The target is a SnoaL-like domain-containing protein: MTETQQVPTAGFVPSEADVASVLQWFERFDALAAAQDYEGMADVAVFPLNEVTDDGKGNGKAEQLGRESYVAQMAQVMGGAGDVQLSTTRTPHFLSDSLVFVISDGTMTYEGHVTPIRYGDLLIRIDGEWKFQTMVQGGWA

The starting binder is a nanobody, numbered sequentially along its chain: QLQLVESGGGLVQAGGSMRLSCAASRNIDRILVGWHRQAPGKQRELVAKIYGDSTDYADSVKGRFTISRDNTKNTVYLQMNSLKVEDTAVYYCAAIRFYPSQIYWGQGTQVTVSS

Backbone model:
């Protein structure tokens, strides 16, 4: 069950259109990923792109990727992922009209085995367009 | 980026035991890791998986095989007991990343079970 909960009012409250624009961005991004359009995915990102993870032992790690590194990484990763299926629900958390952190909750299905997953993304708005700037997932440091 | 190296395979008599190791080049504590096998002329099949404290097994090996993890060594093990001739296969370790989705494969280790 997903509930949109307003934080006690002390800042920005997104409109329905603001929320829809973020969810529509993810529809576009997911379609680019499914088509393996790695340059298209890079076109809707900001570089340097932050990759944030942890070591599973209490230590976080952050790195930055350039466009070329991102495209190469996505081509290597997604070209080999044919049997992995993801199903996610996205919950946007606006920090301002131009900054939204999105939590993705869902499942990964692989060889009939279903594993719960959770990860995050920061989108930022530039000249009216949402762009992917930070990816966050645990366990890859 | 992530490298997986299997070891521990070889020749074993039916009814015997063997332990396979999958050493990872980085931390795998929060990564789905699976042992797969491919017998001659067959498709590769998942044999066992581990994610956190959760494990699961193919019906054909349940009760005979045990998957485990040593996080201090970044290593996943497959303990194979009561081995049968039909367990003869190349065994592969795989780590599955979910975002972005990727499967990292080791190069495999041969297990041969003789009657």
């Amino acid at each position: 069950m997903t509930e949109t909960q307003q934080v006690p009012t002390a800042g920005f409250v997104p409109s329905e259109a603001d929320v829809a624009s973020v969810l529509q961005w993810f529809e576009r991004f997911d379609a680019l990923a499914a088509a393996q359009d790695y340059e298209g995915m890079a076109d809707v990102a900001v570089f340097p792109l932050n990759e944030v993870t942890d070591d599973g032992k209490g230590n976080g790690k952050a790195e930055q990727l350039g466009r070329e590194s991102y495209v190469a990484q996505m081509a290597q990763v997604m070209g080999g992922a044919g049997d992995v299926q993801l199903s996610t629900t996205r919950t946007p958390h606006f920090l301002s009209d131009s900054l939204v952190f999105v939590i993705s909750d869902g499942t990964m299905t692989y060889e009939g085995h279903v594993t719960p997953i959770r990860y995050g993304d920061l989108l930022i708005r530039i000249d009216g367009e949402w762009k992917f700037q930070t990816m966050v997932q645990g366990g890859w440091a | 980026q992530l490298q997986l190296v299997e070891s521990g395979g070889g020749l074993v008599q039916a009814g015997g035991s063997m332990r396979l190791s999958c050493a990872a080049s980085r931390n795998i504590d929060r990564i789905l890791v699976g042992w797969h096998r491919q017998a001659p002329g067959k498709q590769r099949e998942l044999v066992a998986k581990i994610y956190g404290d959760s494990t699961d097994y193919a019906d054909s090996v349940k009760g005979r095989f045990t998957i485990s993890r040593d996080n201090t060594k970044n290593t996943v093990y497959l303990q194979m007991n009561s081995l049968k001739v039909e367990d003869t296969a190349v065994y592969y370790c795989a780590a599955i990343r979910f975002y972005p989705s990727q499967i990292y494969w080791g190069q495999g280790t041969q297990v041969t079970v003789s009657s």

Every structure and every effect on binding described here was computed, not measured in an experiment.

The P100G mutant was predicted to bind about as well as the starting design, which remained the incumbent. In the binder's CDR3 loop, Pro100 had rested against the target's helical residues Met74 and Val77. Glycine gave up those contacts, but the pose shifted and its backbone hydrogen-bonded to target Trp140, perhaps compensating.

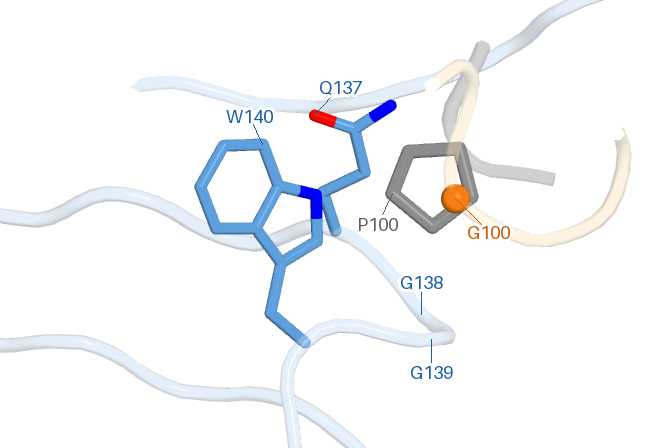
P100G near target Gln137 to Trp140, with the old binder laid onto the new pose, the old residue gray, the new one orange and the target's residues blue. Each close-up shows one of several predicted models, with close polar atoms joined by dashes; only those that persist from model to model count as bonds in the text.

The sequence containing Y99F bound more loosely in the model and was dropped. Tyr99 in CDR3 had lain against target Tyr119 and hydrogen-bonded to target Asp121. The mutant could not be placed reliably, but phenylalanine lacks only the hydroxyl, suggesting that this bond mattered.

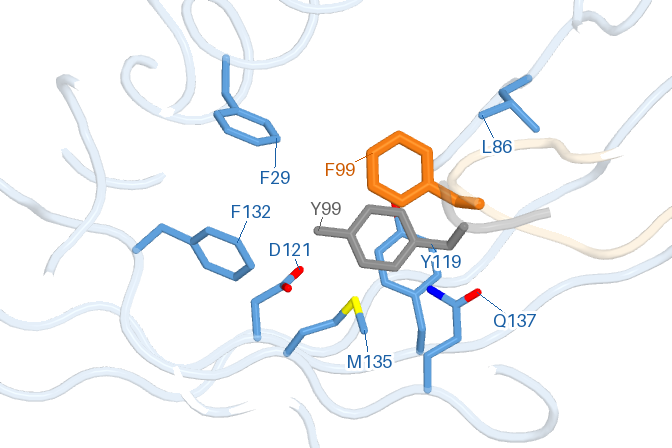
Y99F among target Tyr119, Asp121 and Gln137.

In summary, D29R was a neutral change in predicted binding and was not kept. Asp29 in CDR1 only grazed target Asp55 and Gly56, and arginine only grazed the latter. The position was probably too peripheral for a charge reversal to matter.

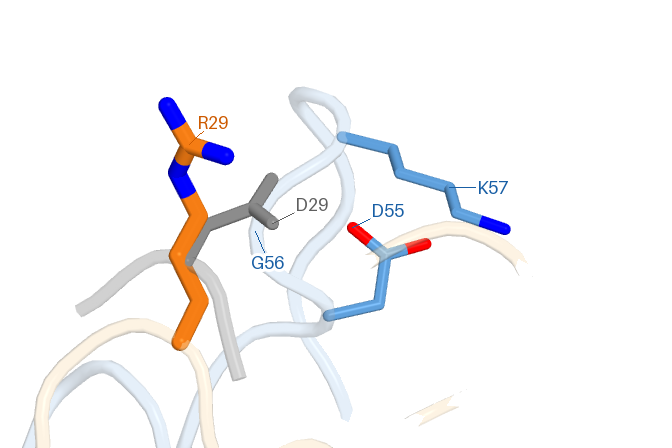
D29R beside target Asp55, Gly56 and Lys57.

Our calculations indicated that R26W, L32T and F98M together disfavored complex formation. In the incumbent, Arg26 hydrogen-bonded to the backbone of target Trp140, Leu32 met target Met108, and Phe98 nestled among target Met108, Ile117, Tyr119 and Gln137. No dependable pose emerged, and no single swap could be blamed.

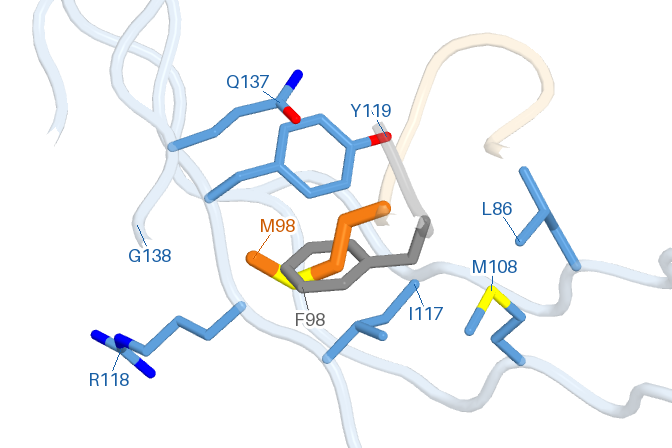
F98M among target Met108, Ile117, Tyr119 and Gln137.

With Y51L in place, the binder was predicted to underperform the incumbent. Tyr51 in CDR2 had leaned on Thr115 in a target strand. Leucine may cover that surface less well than a flat ring, although the mutant's placement was too uncertain to show this.

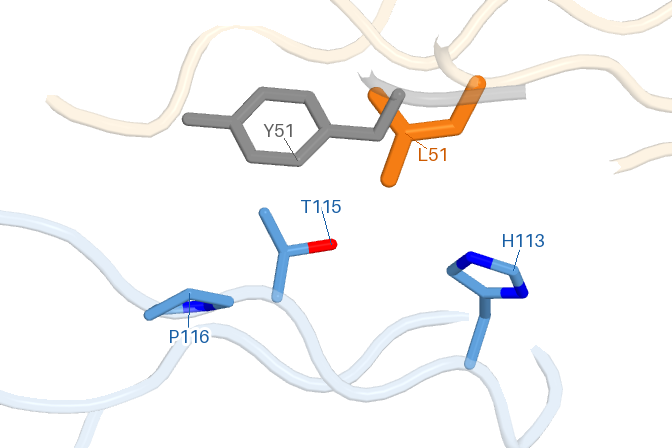
Y51L near target His113, Thr115 and Pro116.

The I96W mutant was also modelled as a weaker binder than the incumbent. Ile96 in CDR3 had fitted against target Met108 and Tyr110. Tryptophan is hydrophobic too but much bulkier, so crowding is a plausible cause, though there was no trustworthy pose to inspect.

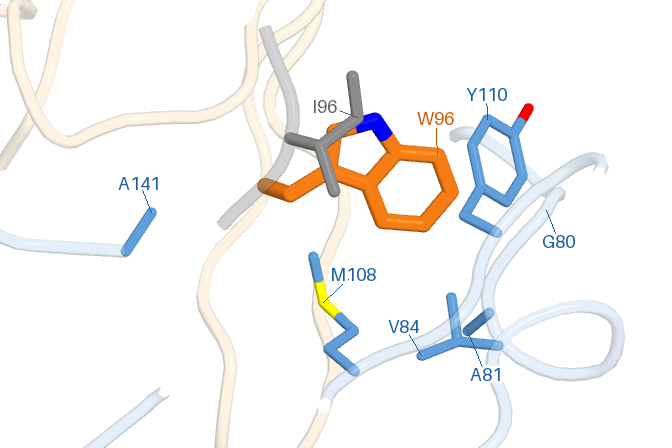
I96W near target Val84, Met108 and Tyr110.

The sequence containing D29R, Y51G and I103R was predicted to bind more loosely and had no well-defined pose. It removed the ring resting on target Thr115 and put a charge where binder Ile103 had met target Val84 and Tyr110. Since D29R alone had been neutral, suspicion fell on the other two swaps.

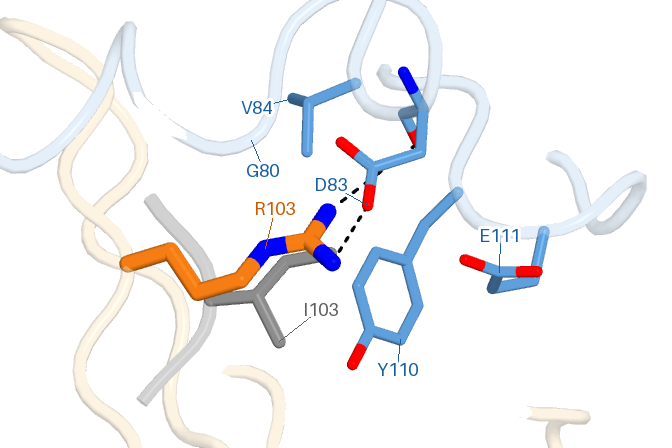
I103R near target Asp83, Val84 and Tyr110.

The computed verdict on Y99H was an improvement, and this mutant became the incumbent. Histidine kept the contact with target Tyr119 and the hydrogen bond to target Asp121. Its backbone no longer bonded to target Gln137, but binder Arg97 gained a hydrogen bond to that residue. A smaller ring that can still donate a hydrogen bond may suit this site better.

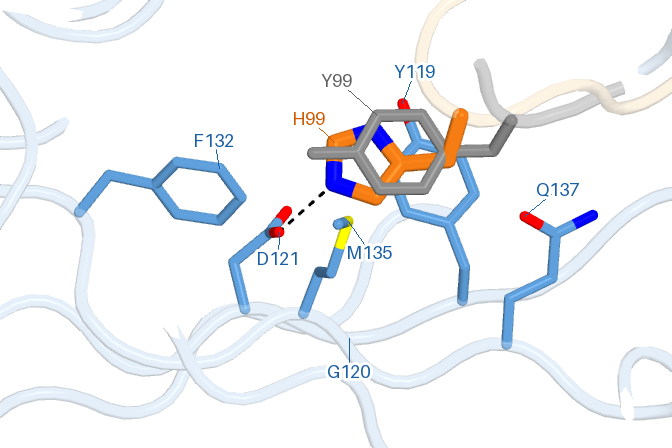
Y99H beside target Tyr119, Asp121 and Gln137.

Our calculations indicated that F98Y, H99Q and P100W together were roughly neutral toward complex formation, so the incumbent stayed. Binder Tyr98 kept phenylalanine's neighbors, Gln99 preserved the bond to target Asp121, and Trp100 traded target Met74 and Met78 for Phe132. Gains and losses may have cancelled.

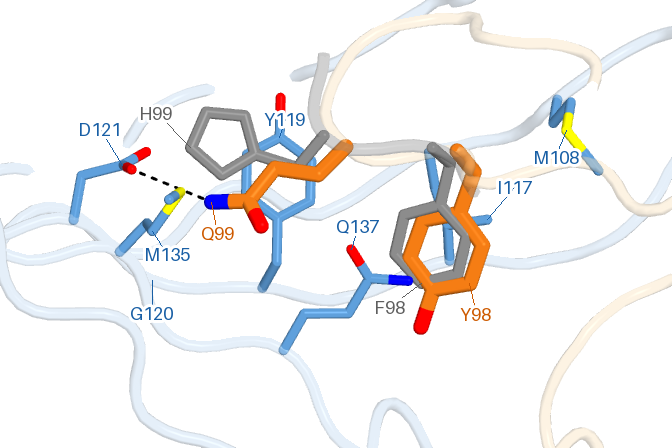
H99Q and F98Y among target Ile117, Tyr119, Asp121 and Met135.

With R26H, Y51W and P100V in place, the modelled binder fell short of the incumbent and could not be positioned with confidence. Arg26 had by now formed a salt bridge with target Glu63, which a shorter, mostly neutral histidine would struggle to keep. The other swaps altered the residues facing target Thr115, Met74 and Met78, leaving the cause unresolved.

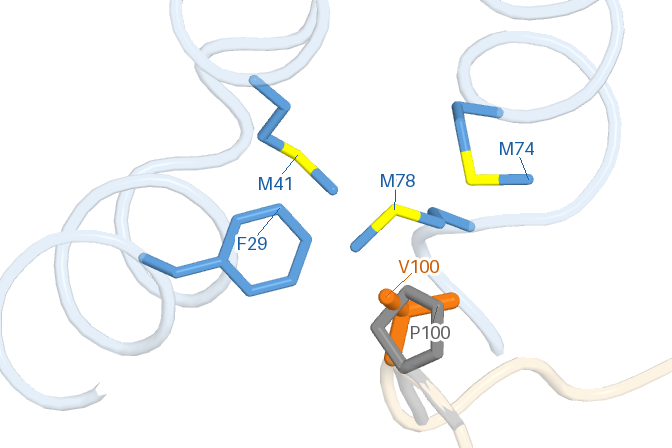
P100V near target Phe29, Met41, Met74 and Met78.

The mutant combining R30Q, S101M and Y104V was a weaker predicted binder than the incumbent. Binder Met101 reached beyond target Val84 to Leu86 and Met108. However, Gln30 in CDR1 lost the salt bridge to target Asp54, and Val104 in CDR3 exchanged target Val77 and Trp140 for Gln76. Those losses may have outweighed the added packing.

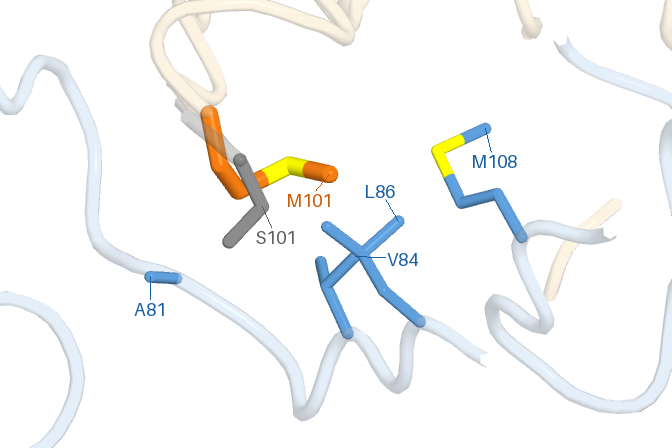
S101M among target Val84, Leu86 and Met108.

The sequence containing D29T and F98Y bound more tightly in the model and became the incumbent, retaining Y99H. Binder Thr29 settled against target Gly56, while Tyr98 stayed on target Ile117 and Tyr119 but left Met108 and Gln137. Binder Gln102 also gained a hydrogen bond to the backbone of target Met74. The benefit may have come from such small adjustments, but neither swap was tested alone.

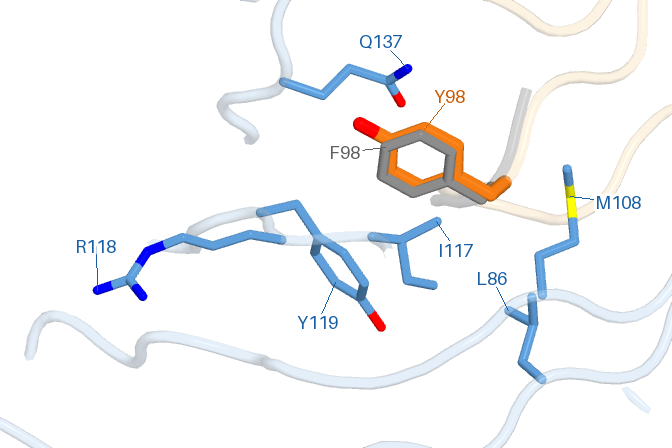
F98Y near target Met108, Ile117 and Tyr119.

Taken together, R97K, Y98L and I103W were a predicted setback. Binder Lys97 kept the salt bridge to target Glu51 but lost the hydrogen bond to target Gln137. Binder Leu98 traded target Tyr119 for Met108, and Trp103 added target Ala81, while binder Leu32 and Ile96 both lost touch with target Tyr110. The added bulk apparently did not repay these losses.

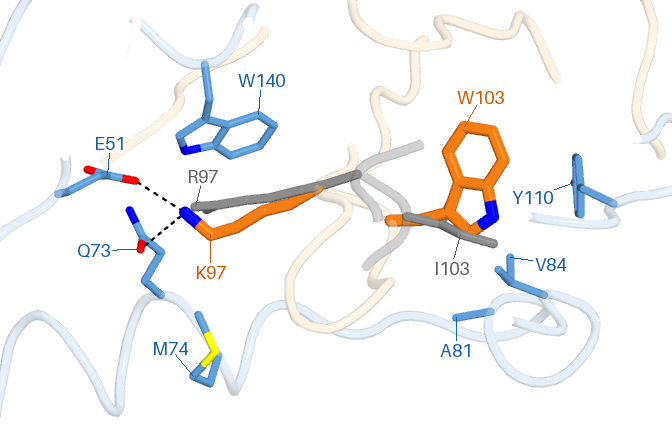
I103W and R97K with target Glu51, Val84, Tyr110 and Trp140.

Our calculations indicated that H99F disfavored complex formation. The new ring reached target Phe26 and Phe29 but could not hydrogen-bond to target Asp121. Phenylalanine had now lost to both tyrosine and histidine here, suggesting that the aspartate's need for a polar partner outweighs extra hydrophobic contact.

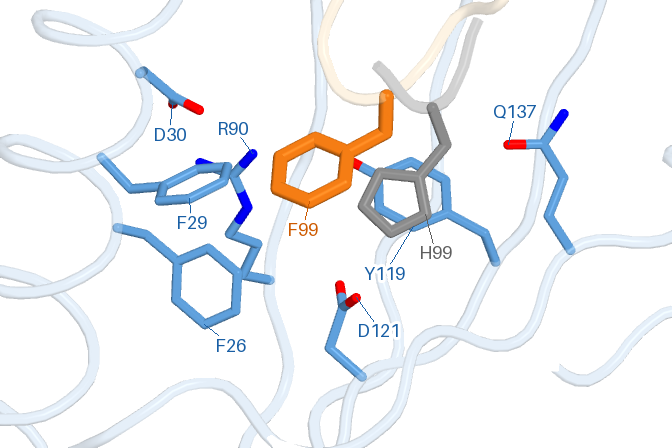
H99F among target Phe26, Phe29, Tyr119 and Asp121.

With P100L, S101A and I103K in place, the binder was predicted to outbind the incumbent by a wide margin, and replaced it. Leu100 left target Met74 for a hydrophobic cluster of target Phe29, Met41 and Met78, and Ala101 touched target Leu86 as well as Val84. Lys103 stayed against target Tyr110 while forming a salt bridge with target Asp83 and a backbone hydrogen bond with target Val77. Lysine's greasy stem and charged tip seem suited to that mixed surface, though the credit belongs to the three swaps jointly.

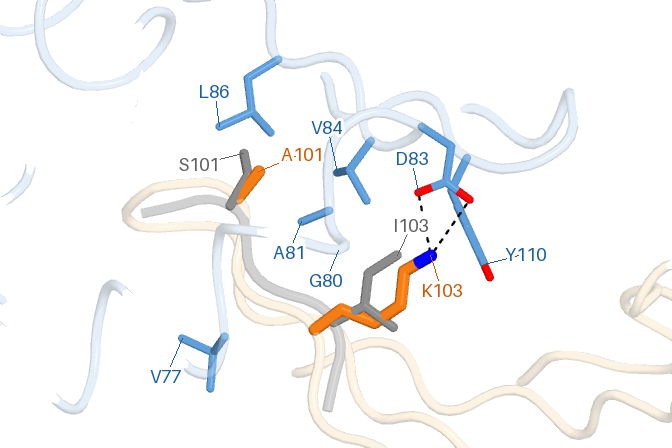
I103K and S101A with target Val77, Asp83, Val84, Leu86 and Tyr110.

The mutant carrying R26Y, I28V and Q102G was computed to be a far weaker binder than the incumbent. Binder Tyr26 still touched target Trp140 but lost the hydrogen bond to its backbone and the salt bridge to target Glu63. Gly102 gave up glutamine's packing against target Met74 and Val77. Binder Ile28 had hardly met the target, so the other two swaps seem likelier causes.

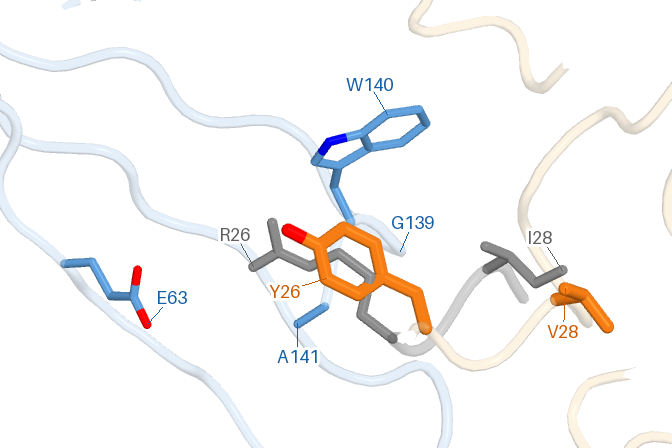
R26Y and I28V near target Glu63, Gly139, Trp140 and Ala141.

The sequence containing I96L and R97W was expected to bind much more loosely. Binder Leu96 kept isoleucine's partners, whereas Trp97 lost the salt bridge to target Glu51 and the hydrogen bond to target Gln137. Binder Leu100 also came away from target Met41 and Met78. Losing the arginine may have unsettled the loop, though that swap was not isolated.

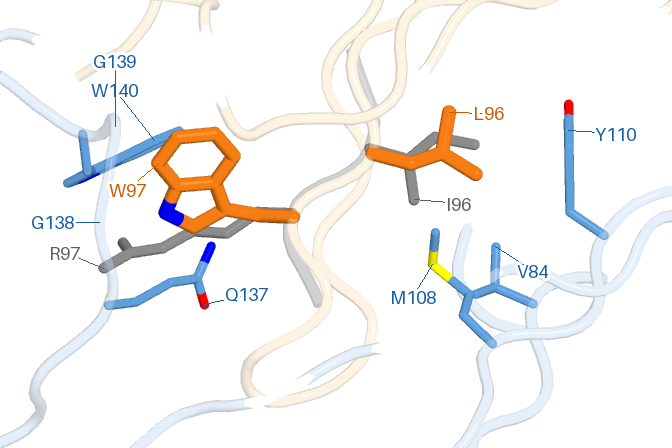
R97W and I96L with target Met108, Tyr110, Gln137 and Trp140.

The computed verdict on N27T was a neutral change, and the incumbent stood. In CDR1, threonine lost asparagine's hydrogen bonds to the backbones of target Asp55 and Ala141. New contacts may have made up the difference, as binder Ile28 met target Trp140 and binder Thr29 formed a backbone hydrogen bond with target Gly139.

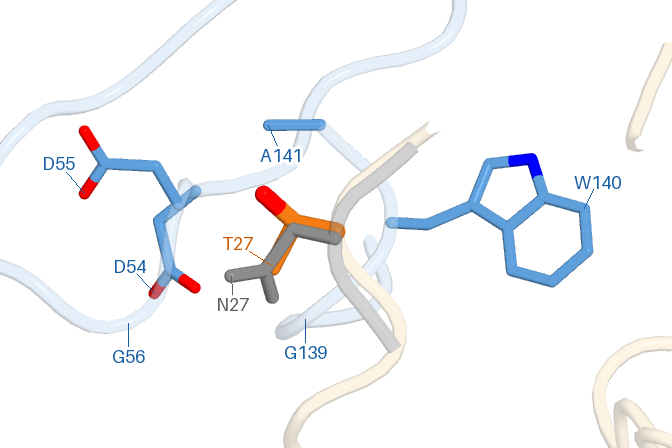
N27T near target Asp55, Gly139 and Ala141.

The best design overall carried D29T, F98Y, Y99H, P100L, S101A and I103K. It was predicted to bind far better than the start, with moderate confidence in its modelled interface.

Its sequence was: QLQLVESGGGLVQAGGSMRLSCAASRNITRILVGWHRQAPGKQRELVAKIYGDSTDYADSVKGRFTISRDNTKNTVYLQMNSLKVEDTAVYYCAAIRYHLAQKYWGQGTQVTVSS

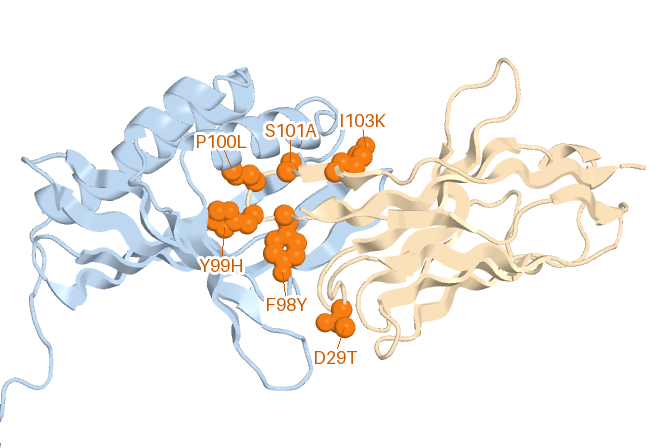
The whole final complex, with the target pale blue, the binder pale orange and the side chains that differ from the start as orange spheres.

Against this target, the predictions favor an interface carried mainly by CDR3. The clearest preference is at binder position 99, for a side chain that hydrogen-bonds to target Asp121, with histidine ahead of tyrosine. Single swaps also favor isoleucine over tryptophan at 96, beside target Met108 and Tyr110, and tyrosine over leucine at CDR2 position 51, against target Thr115.

Combined swaps give less certain guidance. They favor arginine at 97 for target Glu51 and Gln137, an aromatic ring at 98 for target Ile117 and Tyr119, and leucine at 100 for the target's hydrophobic helical cluster. Further along, they favor alanine at 101, glutamine at 102, lysine at 103 for target Asp83, and tyrosine at 104 against target Val77 and Trp140. In CDR1, they favor arginines at 26 and 30, paired with target Glu63 and Asp54 respectively. Above all, the predictions argue against trading these salt bridges or the bond to target Asp121 for hydrophobic bulk, even when the new side chain touches more of the target.